Researcher: The target is antitoxin HigA-2 from Vibrio cholerae serotype O1: MSNRDLFAELSSALVEAKQHSEGKLTLKTHHVNDVGELNISPDEIVSIREQFNMSRGVFARLLHTSSRTLENWEQGRSVPNGQAVTLLKLVQRHPETLSHIAEL

The starting antibody Fv has heavy (HC) and light (LC) chains, each numbered sequentially: VH: EVQLVQSGAEVKKPGSSVKVSCKASGGTFRHDTISWVRQAPGQGLEWMGGIIPVLDYINYAQKFQGRVTITADESTSTAYMELSSLRSEDTAVYYCAREDLFDIIYGLSIASWGQGTLVTVSS VL: NFMLTQPHSVSESPGKTVTISCTRSSGSIGRSSVYWYQQRPGSAPTTVIYRNNERPSGVPDRFSGSIDSSSNSASLTISGLKTEDEADYYCQSSDSDEDTEVFGGGTKLTVL

The two are predicted to dock like this:
């Protein structure tokens, strides 16, 4: 995966998140359905972490979140916010992103 | 290829401490998952704990919690394991082992073991 | 926490095939990668299988690993058995919930 391809996909995800937020603000007066909702299931989150053979603690550390928060997502006790879903989807599609995150 | 060279054998008295070093060459030390594993005479392998330097992430087996301290020095590519309050049952060969944390992404896995350090606790 | 159970010993003749099992006591064997280590007498362990079924450089292709979800076990298979394969073999996997590593008890392989 080239650096240009990664940037394009990250930019697209950020544009989608921004449009969703702006749509919600605009739609408070006109009720417009969300478009392109970015979501992820608990099983998908577990699957992503397991494809890296990482513990919950290590993976949470890499994502700059707590092990408890990640556990709640994996068990379905809470839902990741849009930024977290974007990051998880980015890591899923572009695994090398995780190594770049480690160096932040 | 990553090679791990450990410090030499030690003879210790009960109640004292030992610190074993594990120097890595070749590869990217800060990206390693470094584990410490011991083997008492005639026994199997027992995990003691590990460290991931890039994350400053350290974890210990419950059995050793409170007696073991694992550290890493990125400037010398050296990991350390210190075991305190030594007892005769701590007599064992102590190994370090490593794997690149991002091996599964880049195919860089060279799962390597150190040569072992005999620690004898007697008298 | 879980345990990994291996047979204490196995034996087989040169040229034949042996399989060493590694059964996980709780949680799915597929949750974490399984590693296999060979340890000859007086030597440090060496990795012969990582990530369930992959071989490090220099490990002969007669060594293979597999996962069986139905028996919740991993297996190391050594075909074309040679006398130099006589060693202790350990499986290892991670407890990803507790972030700990678990070793099997080890299997002594005798080549007769």
């Amino acid at each position: 995966m080239s650096n240009r391809d990664l940037f394009a996909e990250l930019s697209s995800a950020l544009v989608e998140a921004k449009q969703h937020s702006e749509g919600k603000l605009t739609l408070k007066t006109h009720h417009v359905n969300d478009v392109g909702e970015l979501n992820i299931s608990p099983d998908e989150i577990v699957s992503i972490r397991e494809q890296f053979n990482m513990s919950r603690g290590v993976f949470a550390r890499l994502l700059h979140t707590s092990s408890r928060t990640l556990e709640n997502w994996e068990q379905g006790r809470s839902v990741p916010n849009g930024q977290a879903v974007t990051l998880l989807k980015l890591v899923q599609r572009h695994p090398e992103t995780l190594s770049h995150i480690a160096e932040l | 290829e990553v090679q791990l060279v450990q410090s030499g054998a030690e003879v210790k008295k009960p109640g004292s401490s030992v610190k074993v070093s594990c120097k890595a060459s070749g590869g990217t030390f800060r990206h390693d998952t470094i584990s410490w594993v011991r083997q008492a005479p005639g026994q199997g392998l027992e995990w003691m704990g590990g460290i991931i330097p890039v994350l400053d992430y350290i974890n210990y087996a419950q059995k050793f919690q409170g007696r073991v301290t694992i550290t890493a020095d990125e400037s010398t590519s050296t990991a350390y394991m210190e075991l305190s309050s030594l007892r005769s049952e701590d007599t064992a060969v102590y190994y370090c082992a490593r794997e690149d944390l991002f091996d599964i992404i880049y195919g860089l896995s060279i799962a390597s073991w150190g040569q072992g350090t005999l620690v004898t606790v007697s008298s | 926490n879980f345990m990994l159970t291996q047979p204490h010993s196995v034996s087989e003749s040169p040229g034949k095939t042996v399989t060493i099992s590694c059964t996980r006591s709780s949680g799915s064997i597929g949750r974490s990668s399984v590693y296999w280590y060979q340890q000859r007498p007086g030597s440090a362990p060496t990795t012969v299988i990582y990530r369930n079924n992959e071989r490090p450089s220099g490990v002969p292709d007669r060594f293979s690993g597999s996962i069986d979800s139905s028996s919740n076990s991993a297996s190391l298979t050594i075909s074309g058995l040679k006398t130099e394969d006589e060693a202790d073999y350990y499986c290892q996997s991670s407890d990803s919930d507790e972030d700990t590593e678990v070793f099997g008890g080890g299997t002594k392989l005798t080549v007769l």

Modeller: Every structure and binding outcome discussed here is computed, not measured.

Researcher: The first variant has valine in place of LC Ser33 and histidine in place of LC Tyr35. The serine contacts target Asn53, with a backbone hydrogen bond; the tyrosine grazes it. If built, would this beat the parent sequence?

Modeller: Probably not; they'd be even. Valine keeps both interactions, plausibly because the bond needs only backbone, while histidine finds no steady partner.

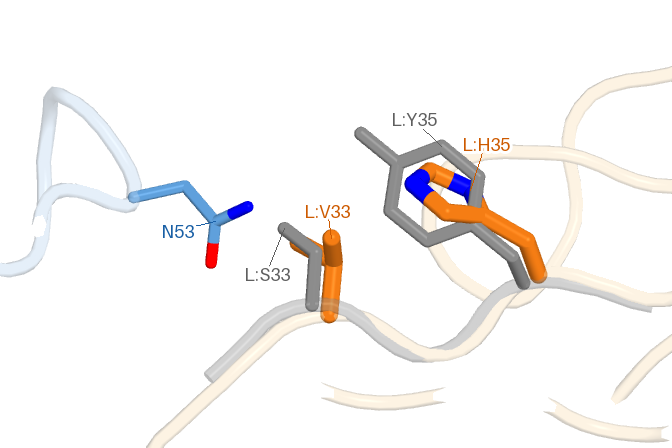
Valine and histidine in place of LC Ser33 and Tyr35 near target Asn53, with old side chains gray, new ones orange and target residues blue. These views use one predicted model apiece and draw its polar contacts as dashes; a bond that most other predictions lack is treated as absent in the text.

Researcher: HC Val54 rests against target Ala102. Is isoleucine in its place positive, negative or null for affinity?

Modeller: Negative, the predictions say. Isoleucine still meets that alanine, but HC Phe102 loses target Met54. The extra bulk may disturb a snug fit.

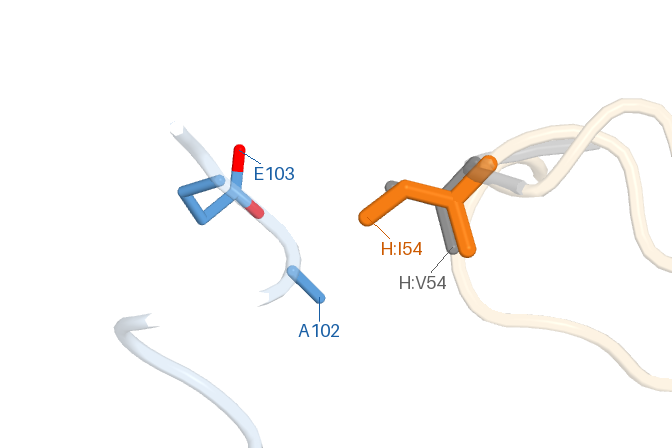
Isoleucine in place of HC Val54, beside target Ala102 and Glu103.

Researcher: HC Ile104 and Ile105 both touch target Phe52, and the latter also meets target Pro95 and Glu96. Is tryptophan in place of each deleterious?

Modeller: No, the pair is predicted to be neutral. Between them, the rings add target Phe7, Leu10, Leu14 and Asn53, but HC Phe102 loses target Met54 and HC Tyr106 loses its hydrogen bond to target Ser99. Gains and losses may cancel.

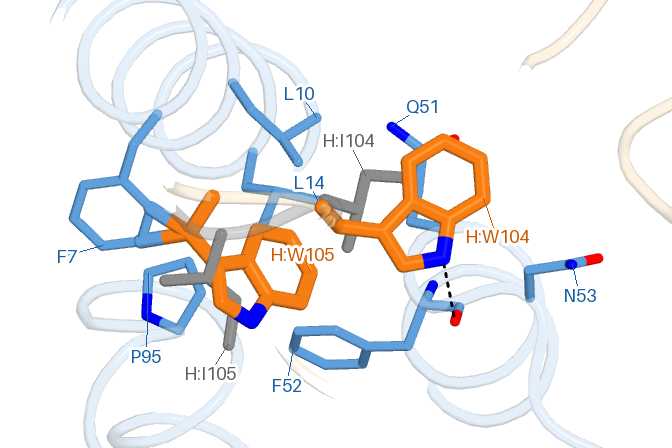
Tryptophans in place of HC Ile104 and Ile105 near target Phe7, Leu10 and Phe52, with the old binder laid onto the new pose.

Researcher: LC Arg31 and Tyr35 only brush target Glu50 and Asn53, respectively. With histidine in place of the arginine and asparagine in place of the tyrosine, should we expect improvement?

Modeller: No, expect a decline. Histidine stays marginal and asparagine makes no lasting contact. The cost may be indirect, since LC Ser33 loses its hydrogen bond and HC Ile105 and Tyr106 lose some packing.

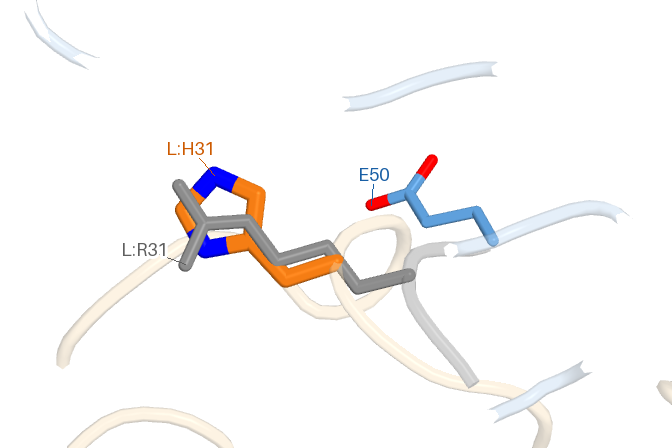
Histidine in place of LC Arg31, near target Glu50.

Researcher: Take leucine in place of HC Tyr57, which lies against target Gly57, Val58 and Arg61, plus tyrosine in place of LC Ser33, the partner of target Asn53. Tighter, looser or the same?

Modeller: Looser, as modelled. The new tyrosine preserves the serine's contacts, but leucine reaches only target Val58. A broad ring probably covers that helix better, though neither swap is isolated.

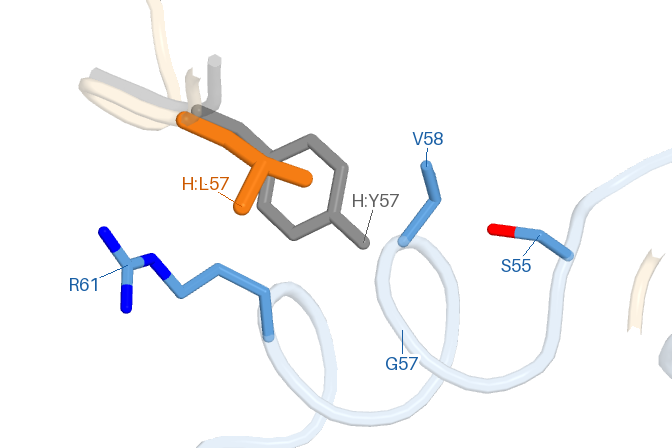
Leucine in place of HC Tyr57, beside target Gly57, Val58 and Arg61.

Researcher: Suppose isoleucine in place of HC Val54, against target Ala102, comes with glycine in place of HC Ile104, against target Phe52. Would that variant beat the parent sequence?

Modeller: Probably not; it is predicted to fall short. Isoleucine keeps its alanine contact, while glycine has no side chain to offer the phenylalanine. The isoleucine swap is unfavorable alone, so glycine's share is unclear.

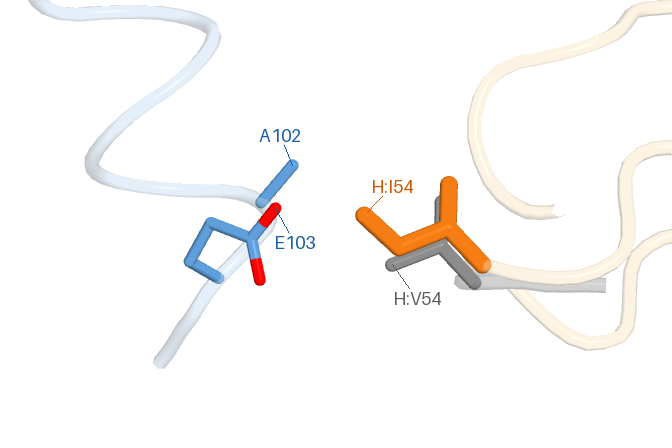
Isoleucine in place of HC Val54, near target Ala102 and Glu103.

Researcher: HC Arg30 forms a salt bridge with target Glu103. HC Leu55 nestles against target Arg61 and Leu62, its backbone bonding to that arginine. How do you rate lysine in place of Arg30 with tyrosine in place of Leu55?

Modeller: Strongly negative, by prediction. No reliable bound arrangement emerges, so contacts cannot explain the drop or assign it to either swap.

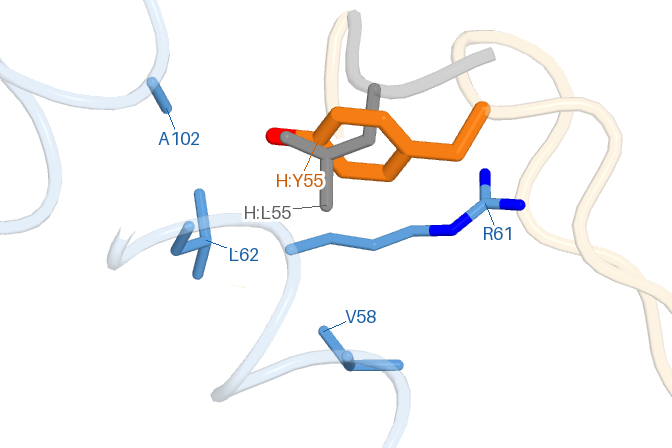
Tyrosine in place of HC Leu55, with target Val58, Arg61, Leu62 and Ala102.

Researcher: Is isoleucine alone in place of HC Leu55, against target Arg61 and Leu62, deleterious?

Modeller: No, it is computed to be neutral. It keeps those contacts and adds target Ala102, while HC Phe102 loses target Leu62. A similarly sized aliphatic group seems tolerated.

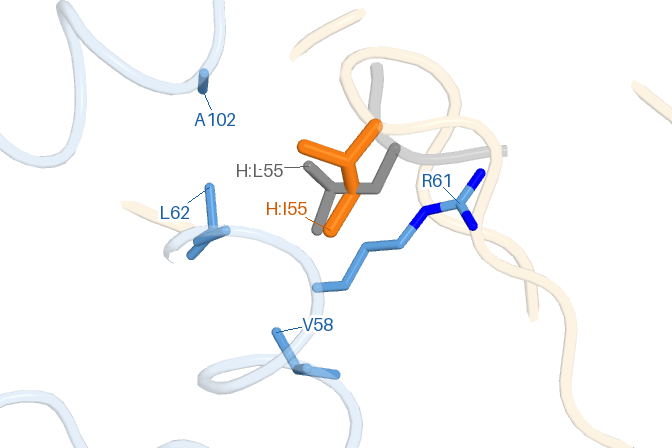
Isoleucine in place of HC Leu55, beside target Arg61, Leu62 and Ala102.

Researcher: Consider lysine in place of HC Glu99, which has no stable target contact, and phenylalanine in place of HC Ile104, which touches target Phe52. Should we expect improvement?

Modeller: Yes, improvement is expected, and both swaps enter the parent sequence. Phenylalanine meets target Phe52 and Asn53, while lysine gains no partner. Aromatic packing or an indirect effect of the charge reversal could contribute; the two cannot be separated.

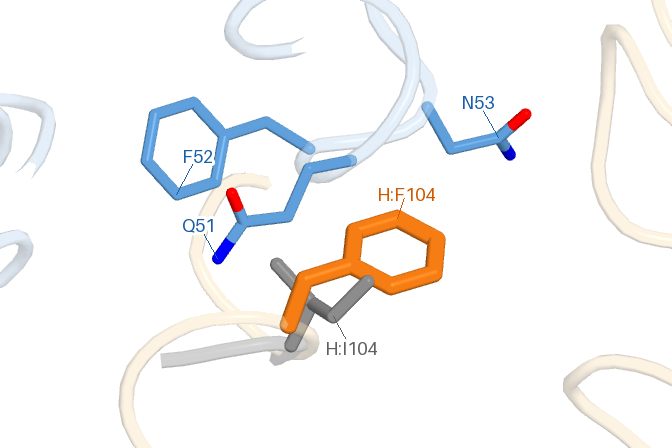
Phenylalanine in place of HC Ile104, near target Gln51, Phe52 and Asn53.

Researcher: Now pair isoleucine in place of HC Leu55, against target Arg61 and Leu62, with serine in place of LC Asp97, which forms a salt bridge with target Arg56. Your verdict?

Modeller: Looser binding is predicted. Isoleucine keeps the leucine's contacts, but serine scarcely reaches target Arg56. Since isoleucine alone is neutral in the earlier parent sequence, the lost charge pair is the likelier cause.

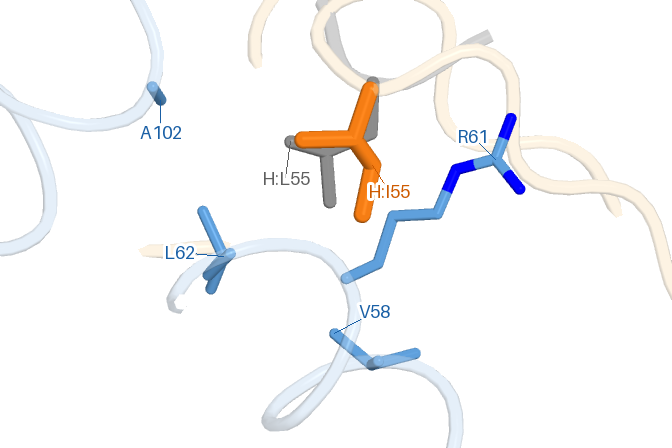
Isoleucine in place of HC Leu55, near target Val58, Arg61 and Leu62.

Researcher: LC Ser96 bonds backbone to backbone with target Arg56. Would a variant with leucine in its place outdo the parent sequence?

Modeller: Most likely, yes, so it is carried forward. The modelled leucine keeps that bond, adds one from its backbone to target Arg49, and lies against target Glu50, Asn53, Met54 and Ser55. It probably fills space that serine leaves empty.

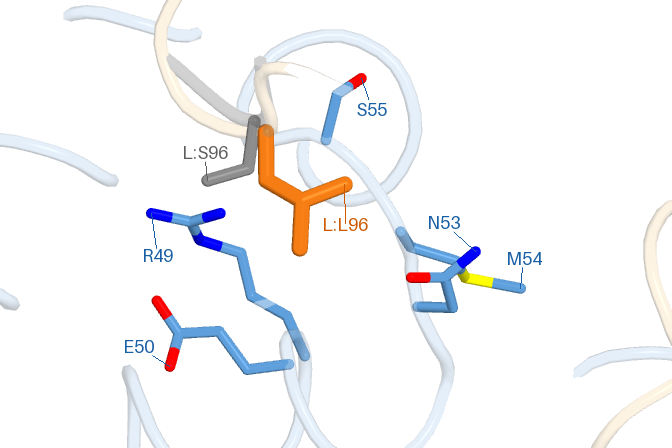
Leucine in place of LC Ser96, among target Arg49, Glu50, Asn53, Met54 and Ser55.

Researcher: Rate methionine in place of HC Phe104, which contacts target Phe52, together with histidine in place of LC Ser33, whose backbone bonds to target Asn53.

Modeller: Null for predicted affinity. Methionine touches target Gln51 and Phe52, and histidine retains the bond. A flexible hydrophobic chain may stand in for the ring. The parent sequence stays.

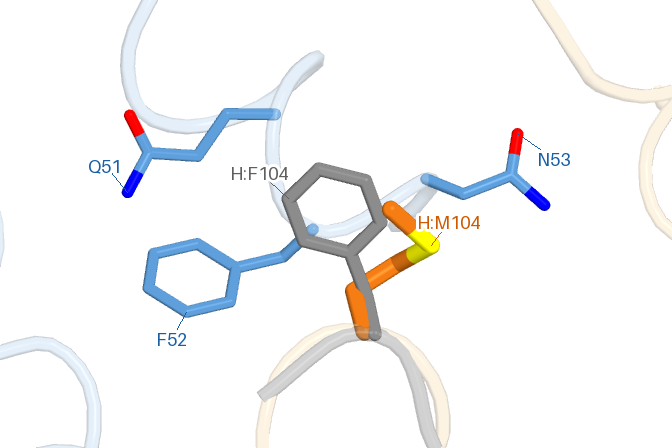
Methionine in place of HC Phe104, beside target Gln51, Phe52 and Asn53.

Researcher: Neither HC Ile110 nor HC Ala111 steadily touches the target. Is proline in place of each deleterious?

Modeller: No, the pair is predicted to be advantageous, and both are kept. Neither proline engages the target, so contacts don't explain it. Proline restricts backbone motion and might steady the third HC binding loop.

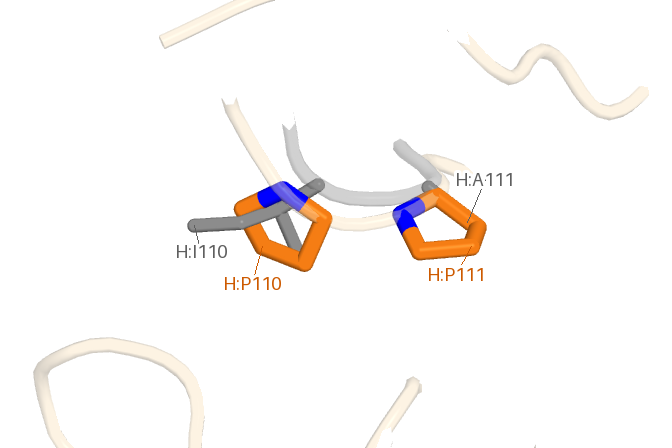
Prolines in place of HC Ile110 and Ala111, with no target residue close enough to draw.

Researcher: Should we expect improvement from serine in place of HC Arg30, the charge partner of target Glu103, plus tryptophan in place of HC Leu55, against target Arg61 and Leu62?

Modeller: No, a decline is expected. The salt bridge disappears, as does HC His31's hydrogen bond to the same glutamate. Tryptophan retains the packing but loses the backbone bond to target Arg61. Either swap could be responsible.

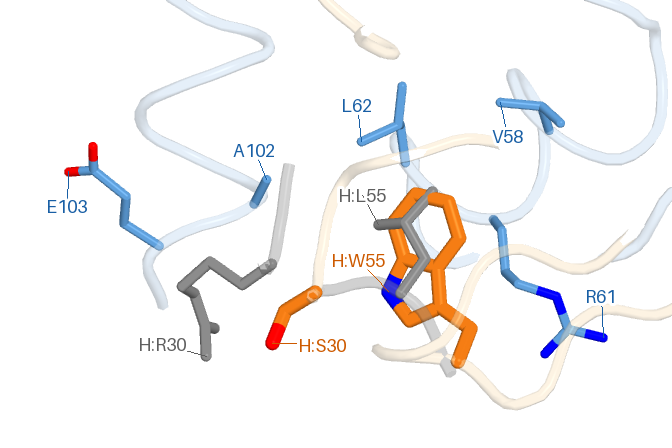
Serine and tryptophan in place of HC Arg30 and Leu55, near target Arg61, Leu62 and Glu103.

Researcher: HC Phe102 sits among target Met54, Leu98, Ser99 and Ala102. HC Tyr106 leans on target Glu96 and Ser99, hydrogen bonding to the latter. What is the verdict on leucine in place of Phe102 with glutamine in place of Tyr106?

Modeller: Looser, according to the predictions. Leucine touches only target Ser99, and glutamine keeps just the hydrogen bond. Losing the two rings' broad packing probably explains it, though their shares are unknown.

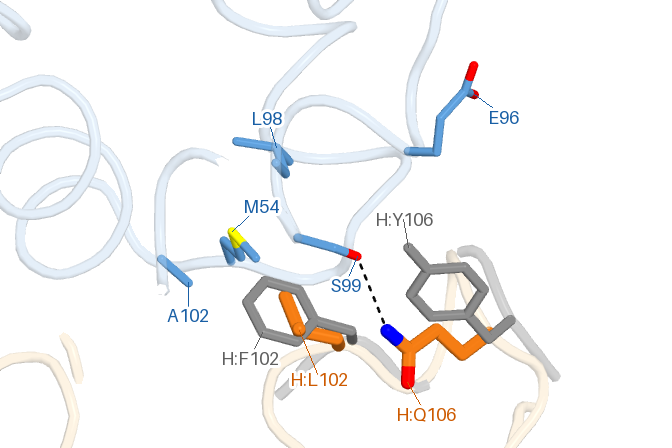
Leucine and glutamine in place of HC Phe102 and Tyr106, near target Met54, Glu96, Leu98, Ser99 and Ala102.

Researcher: Which design is best overall?

Modeller: It has lysine in place of HC Glu99, phenylalanine in place of HC Ile104, prolines in place of HC Ile110 and Ala111, and leucine in place of LC Ser96. It is predicted to bind far better than the start, with a confidently modelled interface.

Its sequence is: VH: EVQLVQSGAEVKKPGSSVKVSCKASGGTFRHDTISWVRQAPGQGLEWMGGIIPVLDYINYAQKFQGRVTITADESTSTAYMELSSLRSEDTAVYYCARKDLFDFIYGLSPPSWGQGTLVTVSS VL: NFMLTQPHSVSESPGKTVTISCTRSSGSIGRSSVYWYQQRPGSAPTTVIYRNNERPSGVPDRFSGSIDSSSNSASLTISGLKTEDEADYYCQSSDLDEDTEVFGGGTKLTVL

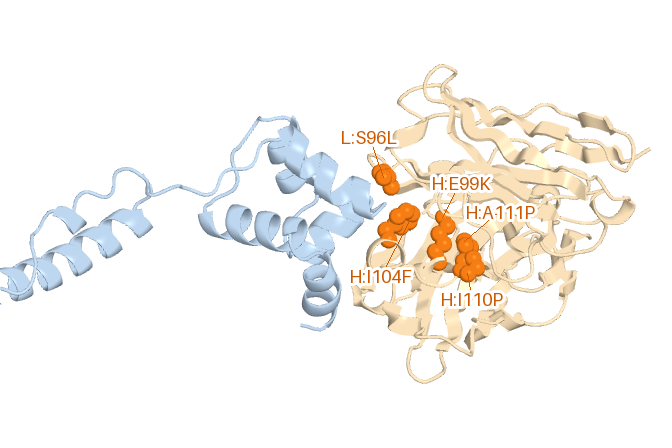
The final complex, with the target pale blue, the binder pale orange and side chains that differ from the start as orange spheres.

Researcher: What does this target want from a binder?

Modeller: The predictions favor hydrophobic packing flanked by charge pairs. That means aromatic rings at HC 102 and 106 along the helix bearing target Ser99, another at HC 57 over target Val58, a sizeable hydrophobic group at HC 104 against target Phe52, and leucine at LC 96 beside target Met54. They also favor keeping HC Arg30 opposite target Glu103 and LC Asp97 opposite target Arg49 and Arg56, along with the proline pair outside the contact surface. Much of this rests on paired swaps.

LC 33, which bonds through its backbone, appears more permissive. The predictions discourage enlarging HC Val54 and, less directly, putting large rings at HC 55 or removing the salt bridges. Added bulk that wins new contacts while displacing existing ones may bring no benefit.